# Substitutions in a minibinder against bacterial phosphoribosylanthranilate isomerase

The starting design was a 93-residue minibinder that laid its first helix and third strand against a bacterial phosphoribosylanthranilate isomerase sequence, possibly one domain of the enzyme.

Target: MKVCGITNEEDIKICIQAGVDALGFVVEYPIDVPWNINRTFAKKLLYLVPPFITTVLVAGGENRNIVNLVKFLRPDCVLCFNRY

Starting design: SRRDLILAIVAIARAAERNPEYRSDGDEPRLFAFEAEGESFVLAIDRRGRAHVFRYAGDRAPPVAVPDGRPVPPIAYRDANGRLRRVRMRELQ

Predicted structure:
């Protein structure tokens, strides 16, 4: 099971202890949601995720920008959502 | 507490994964709304039976009602203190 909308280190630690399979991060998403974070902060959080937990980037907008985010963050998976 | 909230939503999601009433029969995920600790979430059960939990920006929504969702069997789970709880679920279209 996956928990999405991760915004801080404490939530990561709790999710790891709870045995989740994946963590989702909403990074520079074009629709303003409260759990949207910038790429540099996302990179800090991703370093805290153990290799047995899948990291998922949730991204949207222009394809070039999504590719740049993927190259910067190097997540395990990418999900592109159109949530209008 | 934030720890209690995260442990609750994980327990709810895992219980839903094991509940045949929540399984998707098709290619599309089934979506369910629920509340835990005063916050609103969406649970997606995909075609493989895996749960995905999303925060819902329900700051504008009343805390009482899950709109237009049809009733489904409630989910029983153990909270952070080991106490059995049930959560009301509404399936979204």
């Amino acid at each position: 099971m996956k928990v999405c909308g991760i915004t801080n280190e404490e939530d990561i630690k709790i999710c790891i202890q709870a045995g989740v399979d994946a963590l989702g991060f909403v990074v520079e998403y074009p629709i303003d949601v409260p759990w949207n974070i910038n790429r540099t902060f996302a990179k800090k959080l991703l370093y805290l995720v153990p290799p047995f937990i899948t990291t998922v980037l949730v991204a949207g907008g222009e394809n070039r920008n999504i590719v740049n985010l993927v190259k910067f963050l190097r997540p395990d998976c990418v999900l592109c959502f159109n949530r209008y | 507490s934030r720890r209690d909230l995260i442990l609750a939503i994980v327990a709810i999601a895992r219980a839903a994964e094991r509940n045949p009433e929540y399984r998707s029969d098709g290619d599309e995920p089934r979506l369910f709304a629920f509340e835990a600790e005063g916050e609103s979430f969406v649970l997606a059960i995909d075609r493989r039976g895996r749960a995905h939990v999303f925060r819902y920006a329900g700051d504008r929504a009343p805390p009482v009602a899950v709109p237009d969702g049809r009733p489904v069997p409630p989910i029983a789970y153990r909270d952070a203190n080991g106490r059995l709880r049930r959560v009301r679920m509404r399936e979204l279209q």

Along the binder's helix, Arg2 formed a salt bridge with target Asp11, while Arg3, Ile6 and Leu7 gathered around target Ile14. Further along, Val10 nestled among target Met1, Ala18 and Val20, Arg14 hydrogen-bonded to the backbone of target Gly19, and Glu17 leaned on target Met1. The binder's strand paired with the backbone of target Lys2 and Cys4 through Ala51 and Val53, then ran on toward target Trp35.

All structures and changes in binding were predicted computationally, and none was confirmed by measurement. Each variant was made from, and compared with, the parent sequence, meaning the best design up to that point.

## p.Arg14Glu, p.Ala51Ser and p.Arg55Leu

I'd call p.Arg14Glu with p.Ala51Ser and p.Arg55Leu a heavy loser for predicted binding. The variant could not be placed reliably on the target, so its contacts were unknown. Glutamate could not donate the hydrogen bond that Arg14 gave to target Gly19, which was one plausible cost. The strand had also changed, both opposite target Lys2 and beside target Trp35.

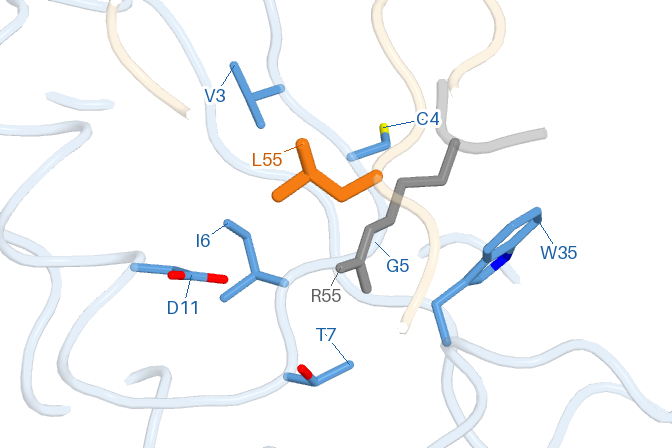
Binder p.Arg55Leu near target Cys4, Gly5 and Trp35, with the old side chain gray, the new one orange and target residues blue. Here and below, any dashes link polar atoms that lie close in one sampled model; a bond that most other predictions lack is treated as absent in the text.

## p.Ala51Val and p.Phe54Tyr

The p.Ala51Val and p.Phe54Tyr variant was assessed next, and its predicted binding was weaker than that of the parent sequence. Val51 kept the backbone pairing with target Lys2, and Tyr54 rested on target Cys4 as phenylalanine had. These contacts did not explain the decline.

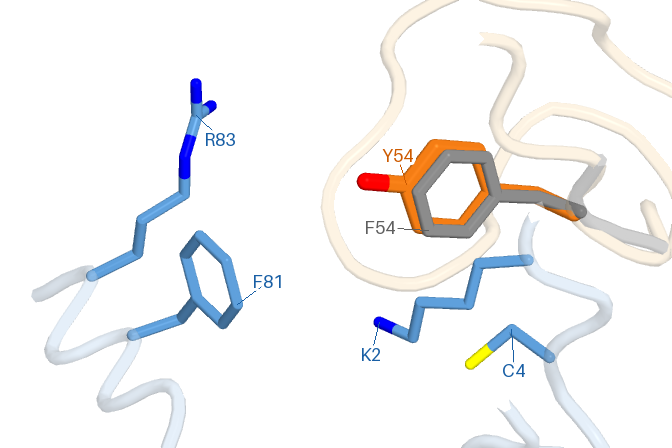
Binder p.Phe54Tyr with target Lys2, Cys4, Phe81 and Arg83.

## p.Val10Phe, p.Glu17Tyr and p.Tyr56Lys

Binding under p.Val10Phe, p.Glu17Tyr and p.Tyr56Lys was predicted to be severely impaired. No trustworthy arrangement of the complex emerged. Valine had already fitted against target Met1, Ala18 and Val20, so I suspected that a phenyl ring crowded the site. Tyr17 added further bulk near target Met1, whereas the loop's Tyr56 had only grazed target Trp35.

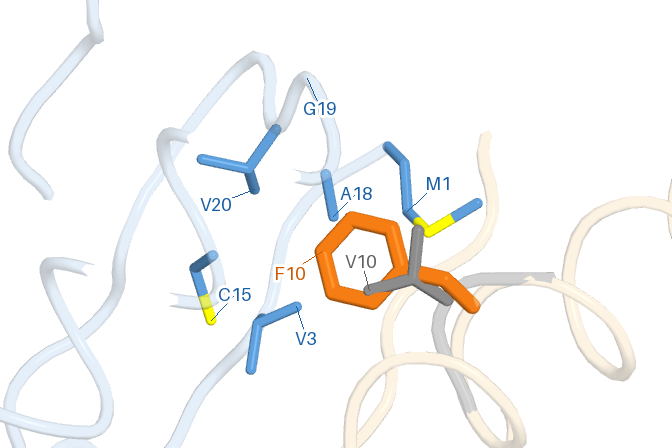
Binder p.Val10Phe with target Met1, Val3, Ala18 and Val20.

## p.Arg55Pro and p.Tyr56Ser

The p.Arg55Pro and p.Tyr56Ser variant was a keeper, predicted to bind better, and it became the parent sequence. At the end of the strand, Pro55 retained arginine's contact with target Trp35 and also reached target Gly5. Ser56, like the tyrosine, merely brushed that tryptophan. In the binder's following loop, Pro62 settled against target Trp35 and Pro63 against target Phe81. A compact, rigid proline may have helped steer the loop onto these aromatic rings, though the two substitutions were not separated.

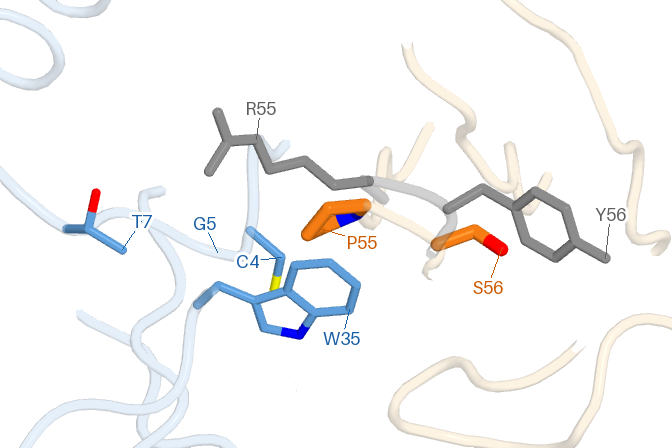
Binder p.Arg55Pro and p.Tyr56Ser with target Cys4, Gly5, Thr7 and Trp35.

## p.Ala13Leu, p.Ala51Arg and p.Pro63Ile

I'd call p.Ala13Leu with p.Ala51Arg and p.Pro63Ile a loser for predicted binding. Leu13 pressed on target Met1, which alanine had scarcely reached, and binder Val53 picked up target Val3. Arg51 preserved the strand pairing, and Ile63 stayed on target Phe81. However, binder Arg14 lost its hydrogen bond to target Gly19, perhaps because extra bulk nearby shifted the helix.

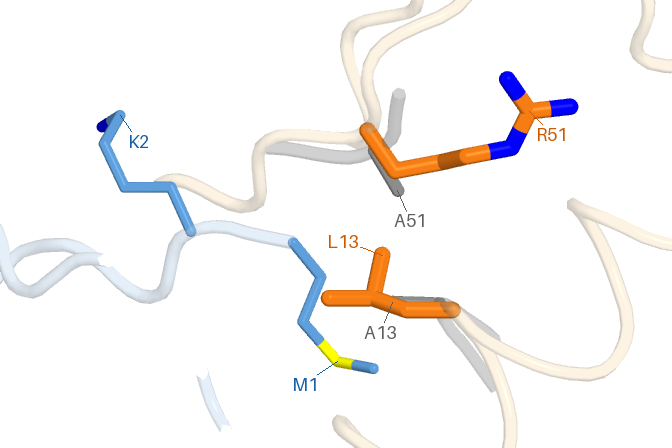
Binder p.Ala51Arg and p.Ala13Leu with target Met1 and Lys2.

## p.Arg2Gln, p.Ala13Lys and p.Arg14Gln

For p.Arg2Gln with p.Ala13Lys and p.Arg14Gln, predicted binding was far weaker than that of the parent sequence. The binder's position became uncertain. Neutral Gln2 could not reproduce the salt bridge with target Asp11, and the shorter Gln14 might not have reached the backbone of target Ala18 and Gly19. Both ends of the helix may thus have loosened, with Lys13 adding length beside target Met1.

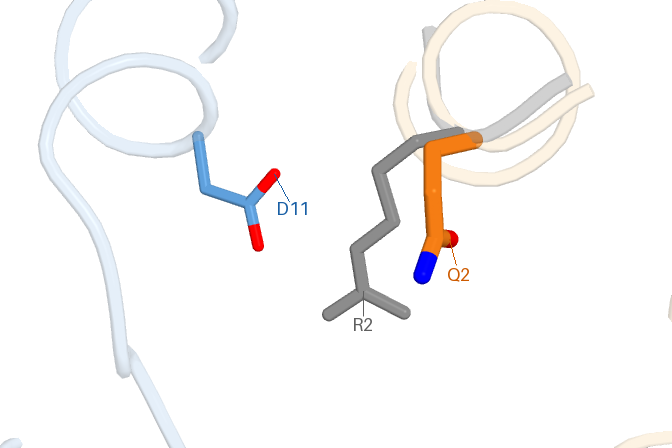
Binder p.Arg2Gln with target Asp11, the variant laid onto the parent sequence's pose.

## p.Arg2Leu, p.Ile6Phe and p.Pro62Asn

Modelled binding under p.Arg2Leu, p.Ile6Phe and p.Pro62Asn was badly impaired. There was no dependable complex to inspect. Leucine offered target Asp11 no countercharge, phenylalanine may have been too large for isoleucine's place between target Asp11 and Ile14, and polar asparagine replaced a proline that had lain against target Trp35. Any of these could have contributed.

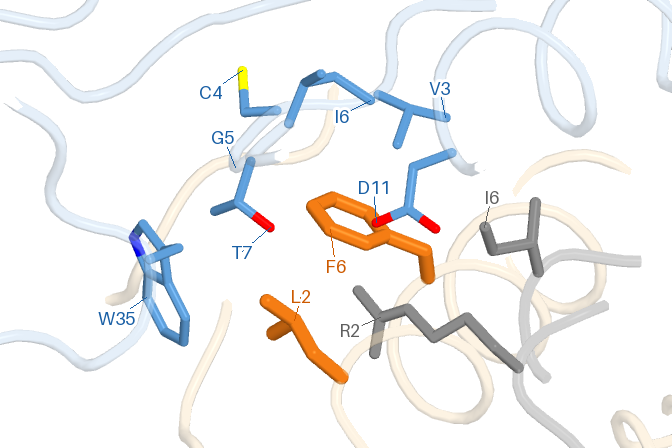
Binder p.Ile6Phe and p.Arg2Leu with target Val3, Cys4, Thr7, Asp11 and Trp35.

## p.Ile6His, p.Val10Tyr and p.Phe54Leu

The p.Ile6His, p.Val10Tyr and p.Phe54Leu variant was one to drop, predicted to bind far worse. It found no convincing seat on the target. Rings with polar groups had replaced the branched aliphatic side chains facing target Ile14, Met1 and Ala18, probably a poor match in both shape and chemistry. Leu54 also removed the aromatic ring that had covered target Cys4.

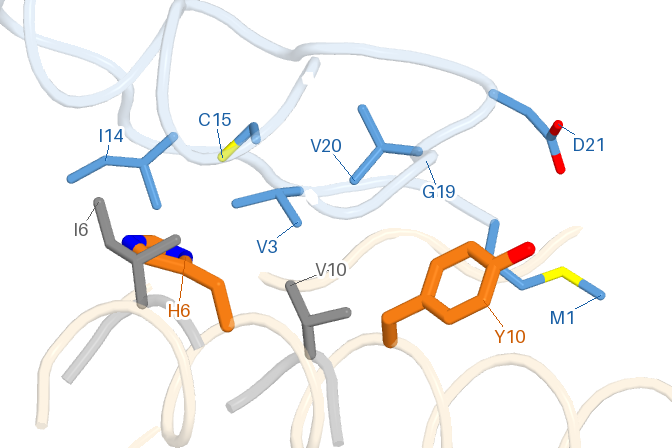
Binder p.Val10Tyr and p.Ile6His with target Met1, Val3, Ile14, Cys15 and Val20.

## p.Arg2Tyr and p.Pro63Tyr

I'd call p.Arg2Tyr with p.Pro63Tyr a loser by a wide margin for predicted binding. Again the docking was unresolved. As with glutamine and leucine, tyrosine at binder position 2 gave up the charge pairing with target Asp11. That common thread made it my suspect, although Tyr63, replacing the proline beside target Phe81, could not be cleared.

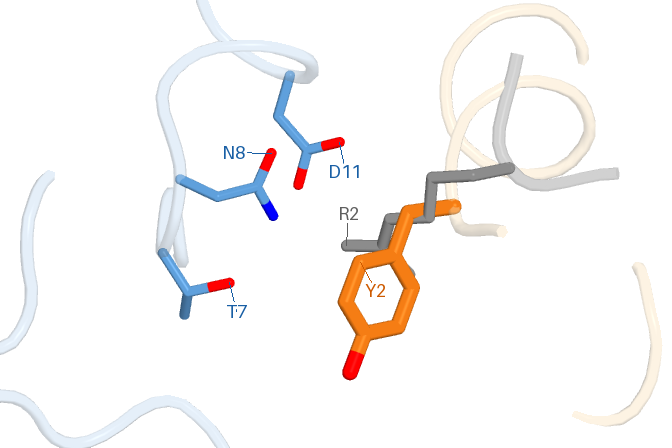
Binder p.Arg2Tyr with target Thr7, Asn8 and Asp11.

## p.Leu7Met, p.Pro63Phe and p.Val87Ala

With p.Leu7Met, p.Pro63Phe and p.Val87Ala, predicted binding was stronger than that of the parent sequence, and all three were carried forward. Flexible Met7 lay against target Ala18, where leucine had met target Ile14. Binder Ile6 gained target Cys15, while binder Arg2 gave up its close packing against target Asp11 but kept the salt bridge. Phe63 set an aromatic ring against target Phe81. Position 87, on the binder's sixth strand, had no lasting contact before or after. Better nonpolar fit along the helix, the loop or both seemed the likeliest explanation.

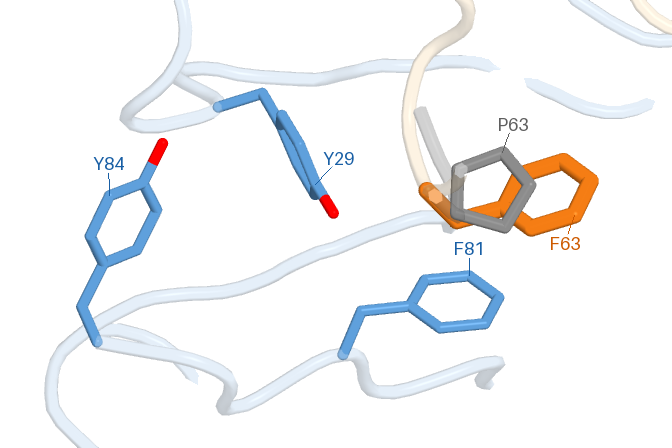
Binder p.Pro63Phe with target Tyr29, Phe81 and Tyr84.

## p.Arg14Phe and p.Glu17Gln

Binding under p.Arg14Phe and p.Glu17Gln was predicted to be impaired. In the parent sequence, Arg14 had lain along target Met1, hydrogen-bonded to target Gly19 and formed a salt bridge with target Asp21. Phe14 touched target Met1 and Gly19 but could make neither polar interaction. Gln17 drew closer to target Met1 and binder Val10 gained target Val20, apparently without making up the difference.

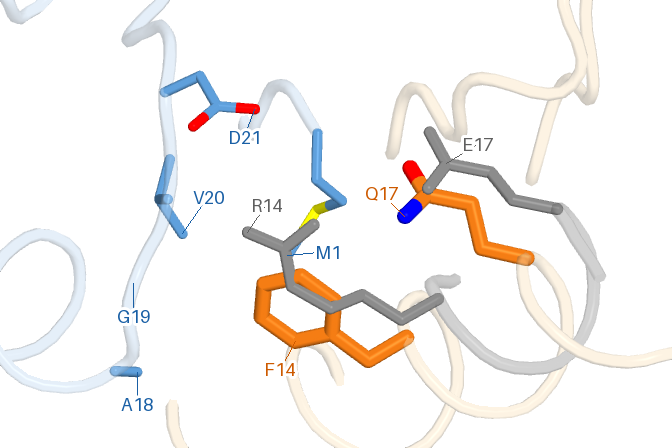
Binder p.Arg14Phe and p.Glu17Gln with target Met1, Gly19 and Asp21.

## p.Ala13Gly, p.Phe54Tyr and p.Ala61Ser

The p.Ala13Gly, p.Phe54Tyr and p.Ala61Ser variant was a keeper, expected to bind better, and it took over as the parent sequence. Tyr54 stayed on target Cys4 and added a hydrogen bond to target Lys2, presumably through its hydroxyl. Gly13 still only skimmed target Met1, but may have made room there, since binder Glu17 now hydrogen-bonded to that residue's backbone and binder Val53 met it too. In the loop, Ser61 lost alanine's faint contact with target Trp35, and Pro62 lost a backbone hydrogen bond to target Tyr29.

The same tyrosine had made no such bond to target Lys2 in the poorer variant with p.Ala51Val, so any benefit seemed to depend on its surroundings.

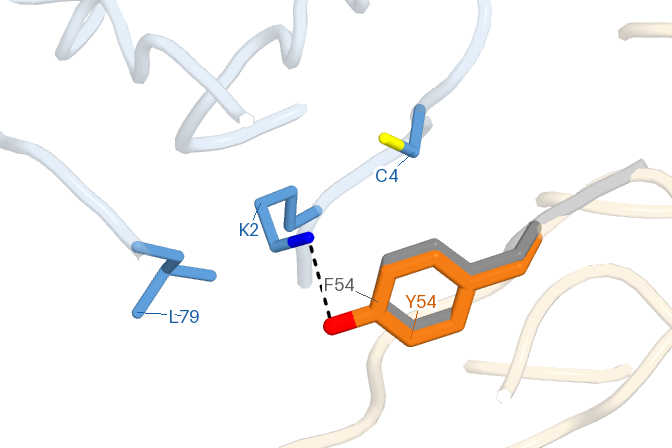
Binder p.Phe54Tyr with target Lys2, Cys4 and Leu79.

## p.Glu17Ile, p.Val53Thr and p.Arg60Lys

I'd call p.Glu17Ile with p.Val53Thr and p.Arg60Lys a loser for predicted binding. Ile17 could not replace glutamate's hydrogen bond to target Met1, and the more polar Thr53 kept the strand pairing but let go of that methionine. Binder Val10 and Arg14 left it as well, and Arg14 lost its salt bridge with target Asp21. New backbone-mediated hydrogen bonds, from binder Arg14 to target Ala18 and binder Pro62 to target Tyr29, apparently did not compensate. Nor did the loop's Lys60, which brushed target Asp32, Val33 and Trp35 where arginine had made no steady contact.

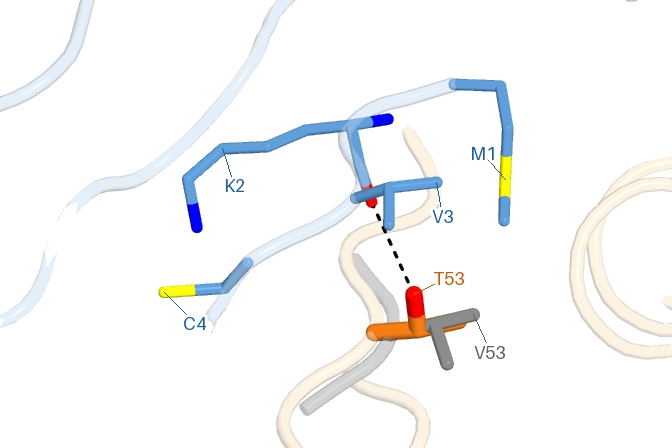
Binder p.Val53Thr with target Met1, Lys2, Val3 and Cys4.

## p.Ile9Tyr and p.Pro62Ser

For p.Ile9Tyr with p.Pro62Ser, computed binding was weaker than that of the parent sequence. On the helix, Tyr9 rested on target Val3 as isoleucine had, while binder Val10 gained target Val20 and binder Ile6 lost target Cys15. In the loop, Pro62 had by then been lying against target Phe81, and Ser62 fell away from the target. Losing that nonpolar ring, a slight reseating of the helix, or both could have been responsible.

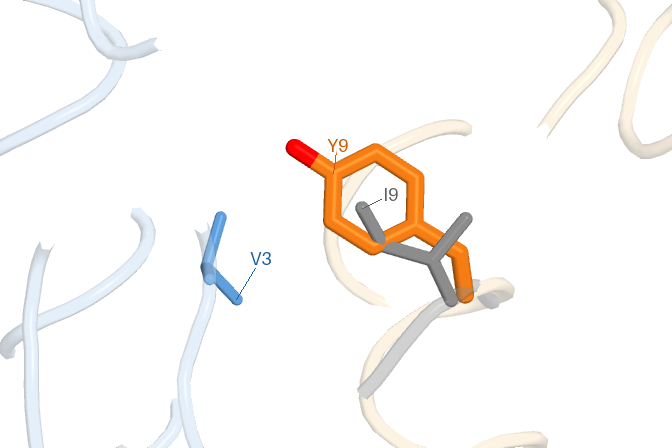
Binder p.Ile9Tyr with target Val3.

## p.Gly13Ala, p.Arg14Glu and p.Glu17Lys

Predicted binding under p.Gly13Ala, p.Arg14Glu and p.Glu17Lys was impaired. Ala13 made firmer contact with target Met1, but Glu14 hardly reached it and forfeited the bonds to target Gly19 and Asp21. A negative charge near that aspartate was probably unwelcome. Lys17 lost the hydrogen bond to target Met1. Toward the helix's other end, Met7 left target Ala18 and Arg2 picked up target Glu10.

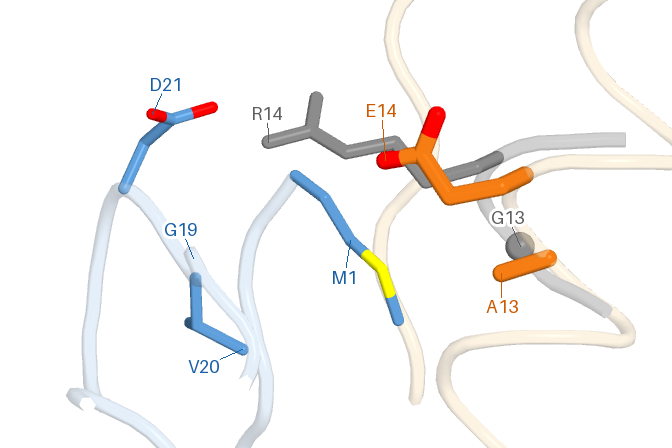
Binder p.Arg14Glu and p.Gly13Ala with target Met1, Gly19, Val20 and Asp21.

## p.Val10Leu and p.Tyr54Asn

The p.Val10Leu and p.Tyr54Asn variant was one to drop, predicted to bind much worse. Leu10 kept target Met1 but traded target Ala18 for Val3 and Val20. Binder Ile6 and Met7 lost target Cys15 and Ala18 respectively, as though the longer side chain had levered the helix away. Asn54 remained on target Cys4 without the hydrogen bond to target Lys2. Binder Pro55 slid from target Gly5 to Val3, and new contacts from binder Ser56 to target Gly5 and Trp35 did not rescue the variant.

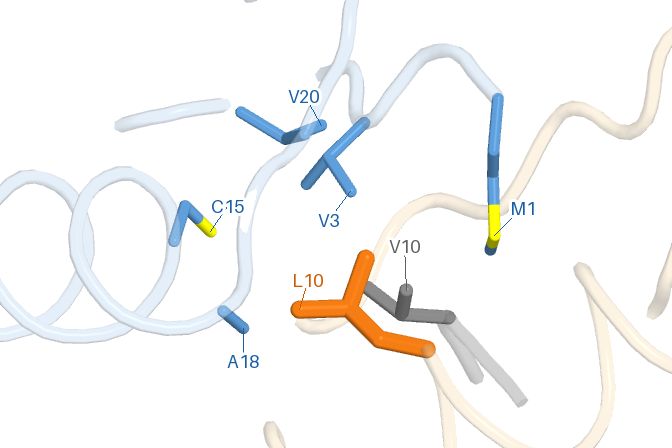
Binder p.Val10Leu with target Met1, Val3, Cys15, Ala18 and Val20.

## p.Arg50Glu, p.Ala51Leu and p.Phe63Trp

I'd call p.Arg50Glu with p.Ala51Leu and p.Phe63Trp a heavy loser for predicted binding. On the strand, position 50 stayed clear of the target and Leu51 kept the backbone pairing with target Lys2. Phe63 had been sitting among target Val26, Tyr29, Val58 and Phe81, and the larger Trp63 exchanged target Tyr29 for Trp35. Binder Glu17 lost its hydrogen bond to target Met1. These modest shifts did not fully account for so large a decline.

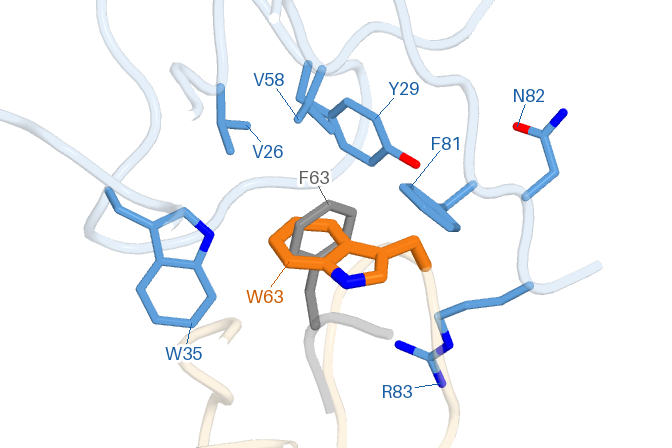
Binder p.Phe63Trp with target Val26, Tyr29, Trp35, Val58 and Phe81, the old binder laid onto the new pose.

## The final design and what the target favored

The best design overall was the variant that introduced p.Ala13Gly, p.Phe54Tyr and p.Ala61Ser, and it also carried p.Arg55Pro, p.Tyr56Ser, p.Leu7Met, p.Pro63Phe and p.Val87Ala. Its interface was modelled with confidence, and it was predicted to bind far better than the starting design.

Final design: SRRDLIMAIVAIGRAAERNPEYRSDGDEPRLFAFEAEGESFVLAIDRRGRAHVYPSAGDRSPFVAVPDGRPVPPIAYRDANGRLRRARMRELQ

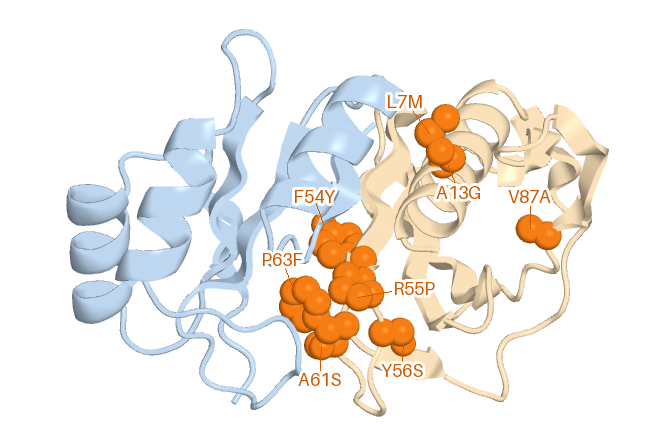
The whole final complex, with the target pale blue, the binder pale orange and the side chains that differ from the start as orange spheres.

Because substitutions always came in groups, the preferences at single positions remained inferences. On the binder's helix, the predictions favored arginines at positions 2 and 14, facing target Asp11 and the target's Gly19 and Asp21. Between them they favored aliphatic side chains: Ile6 against target Ile14 and Cys15, Met7 against target Ala18, Ile9 against target Val3, and a compact Val10 against target Met1 and Ala18. Target Met1 was best accommodated by a minimal residue at binder position 13 and a hydrogen-bonding Glu17.

On the binder's strand, they favored backbone pairing with target Lys2 and Cys4 through a small Ala51 and a nonpolar Val53, followed by Tyr54 where it could bond to target Lys2, and Pro55 against target Gly5 and Trp35. In the loop, they favored Pro62 and Phe63 on the hydrophobic patch around target Phe81.

The predictions argued against removing either helix arginine at the binder's positions 2 and 14, putting rings at position 6, enlarging positions 10 or 51, or placing polar residues at position 62. Added packing did not appear to repay the loss of the polar bonds that held the helix in place.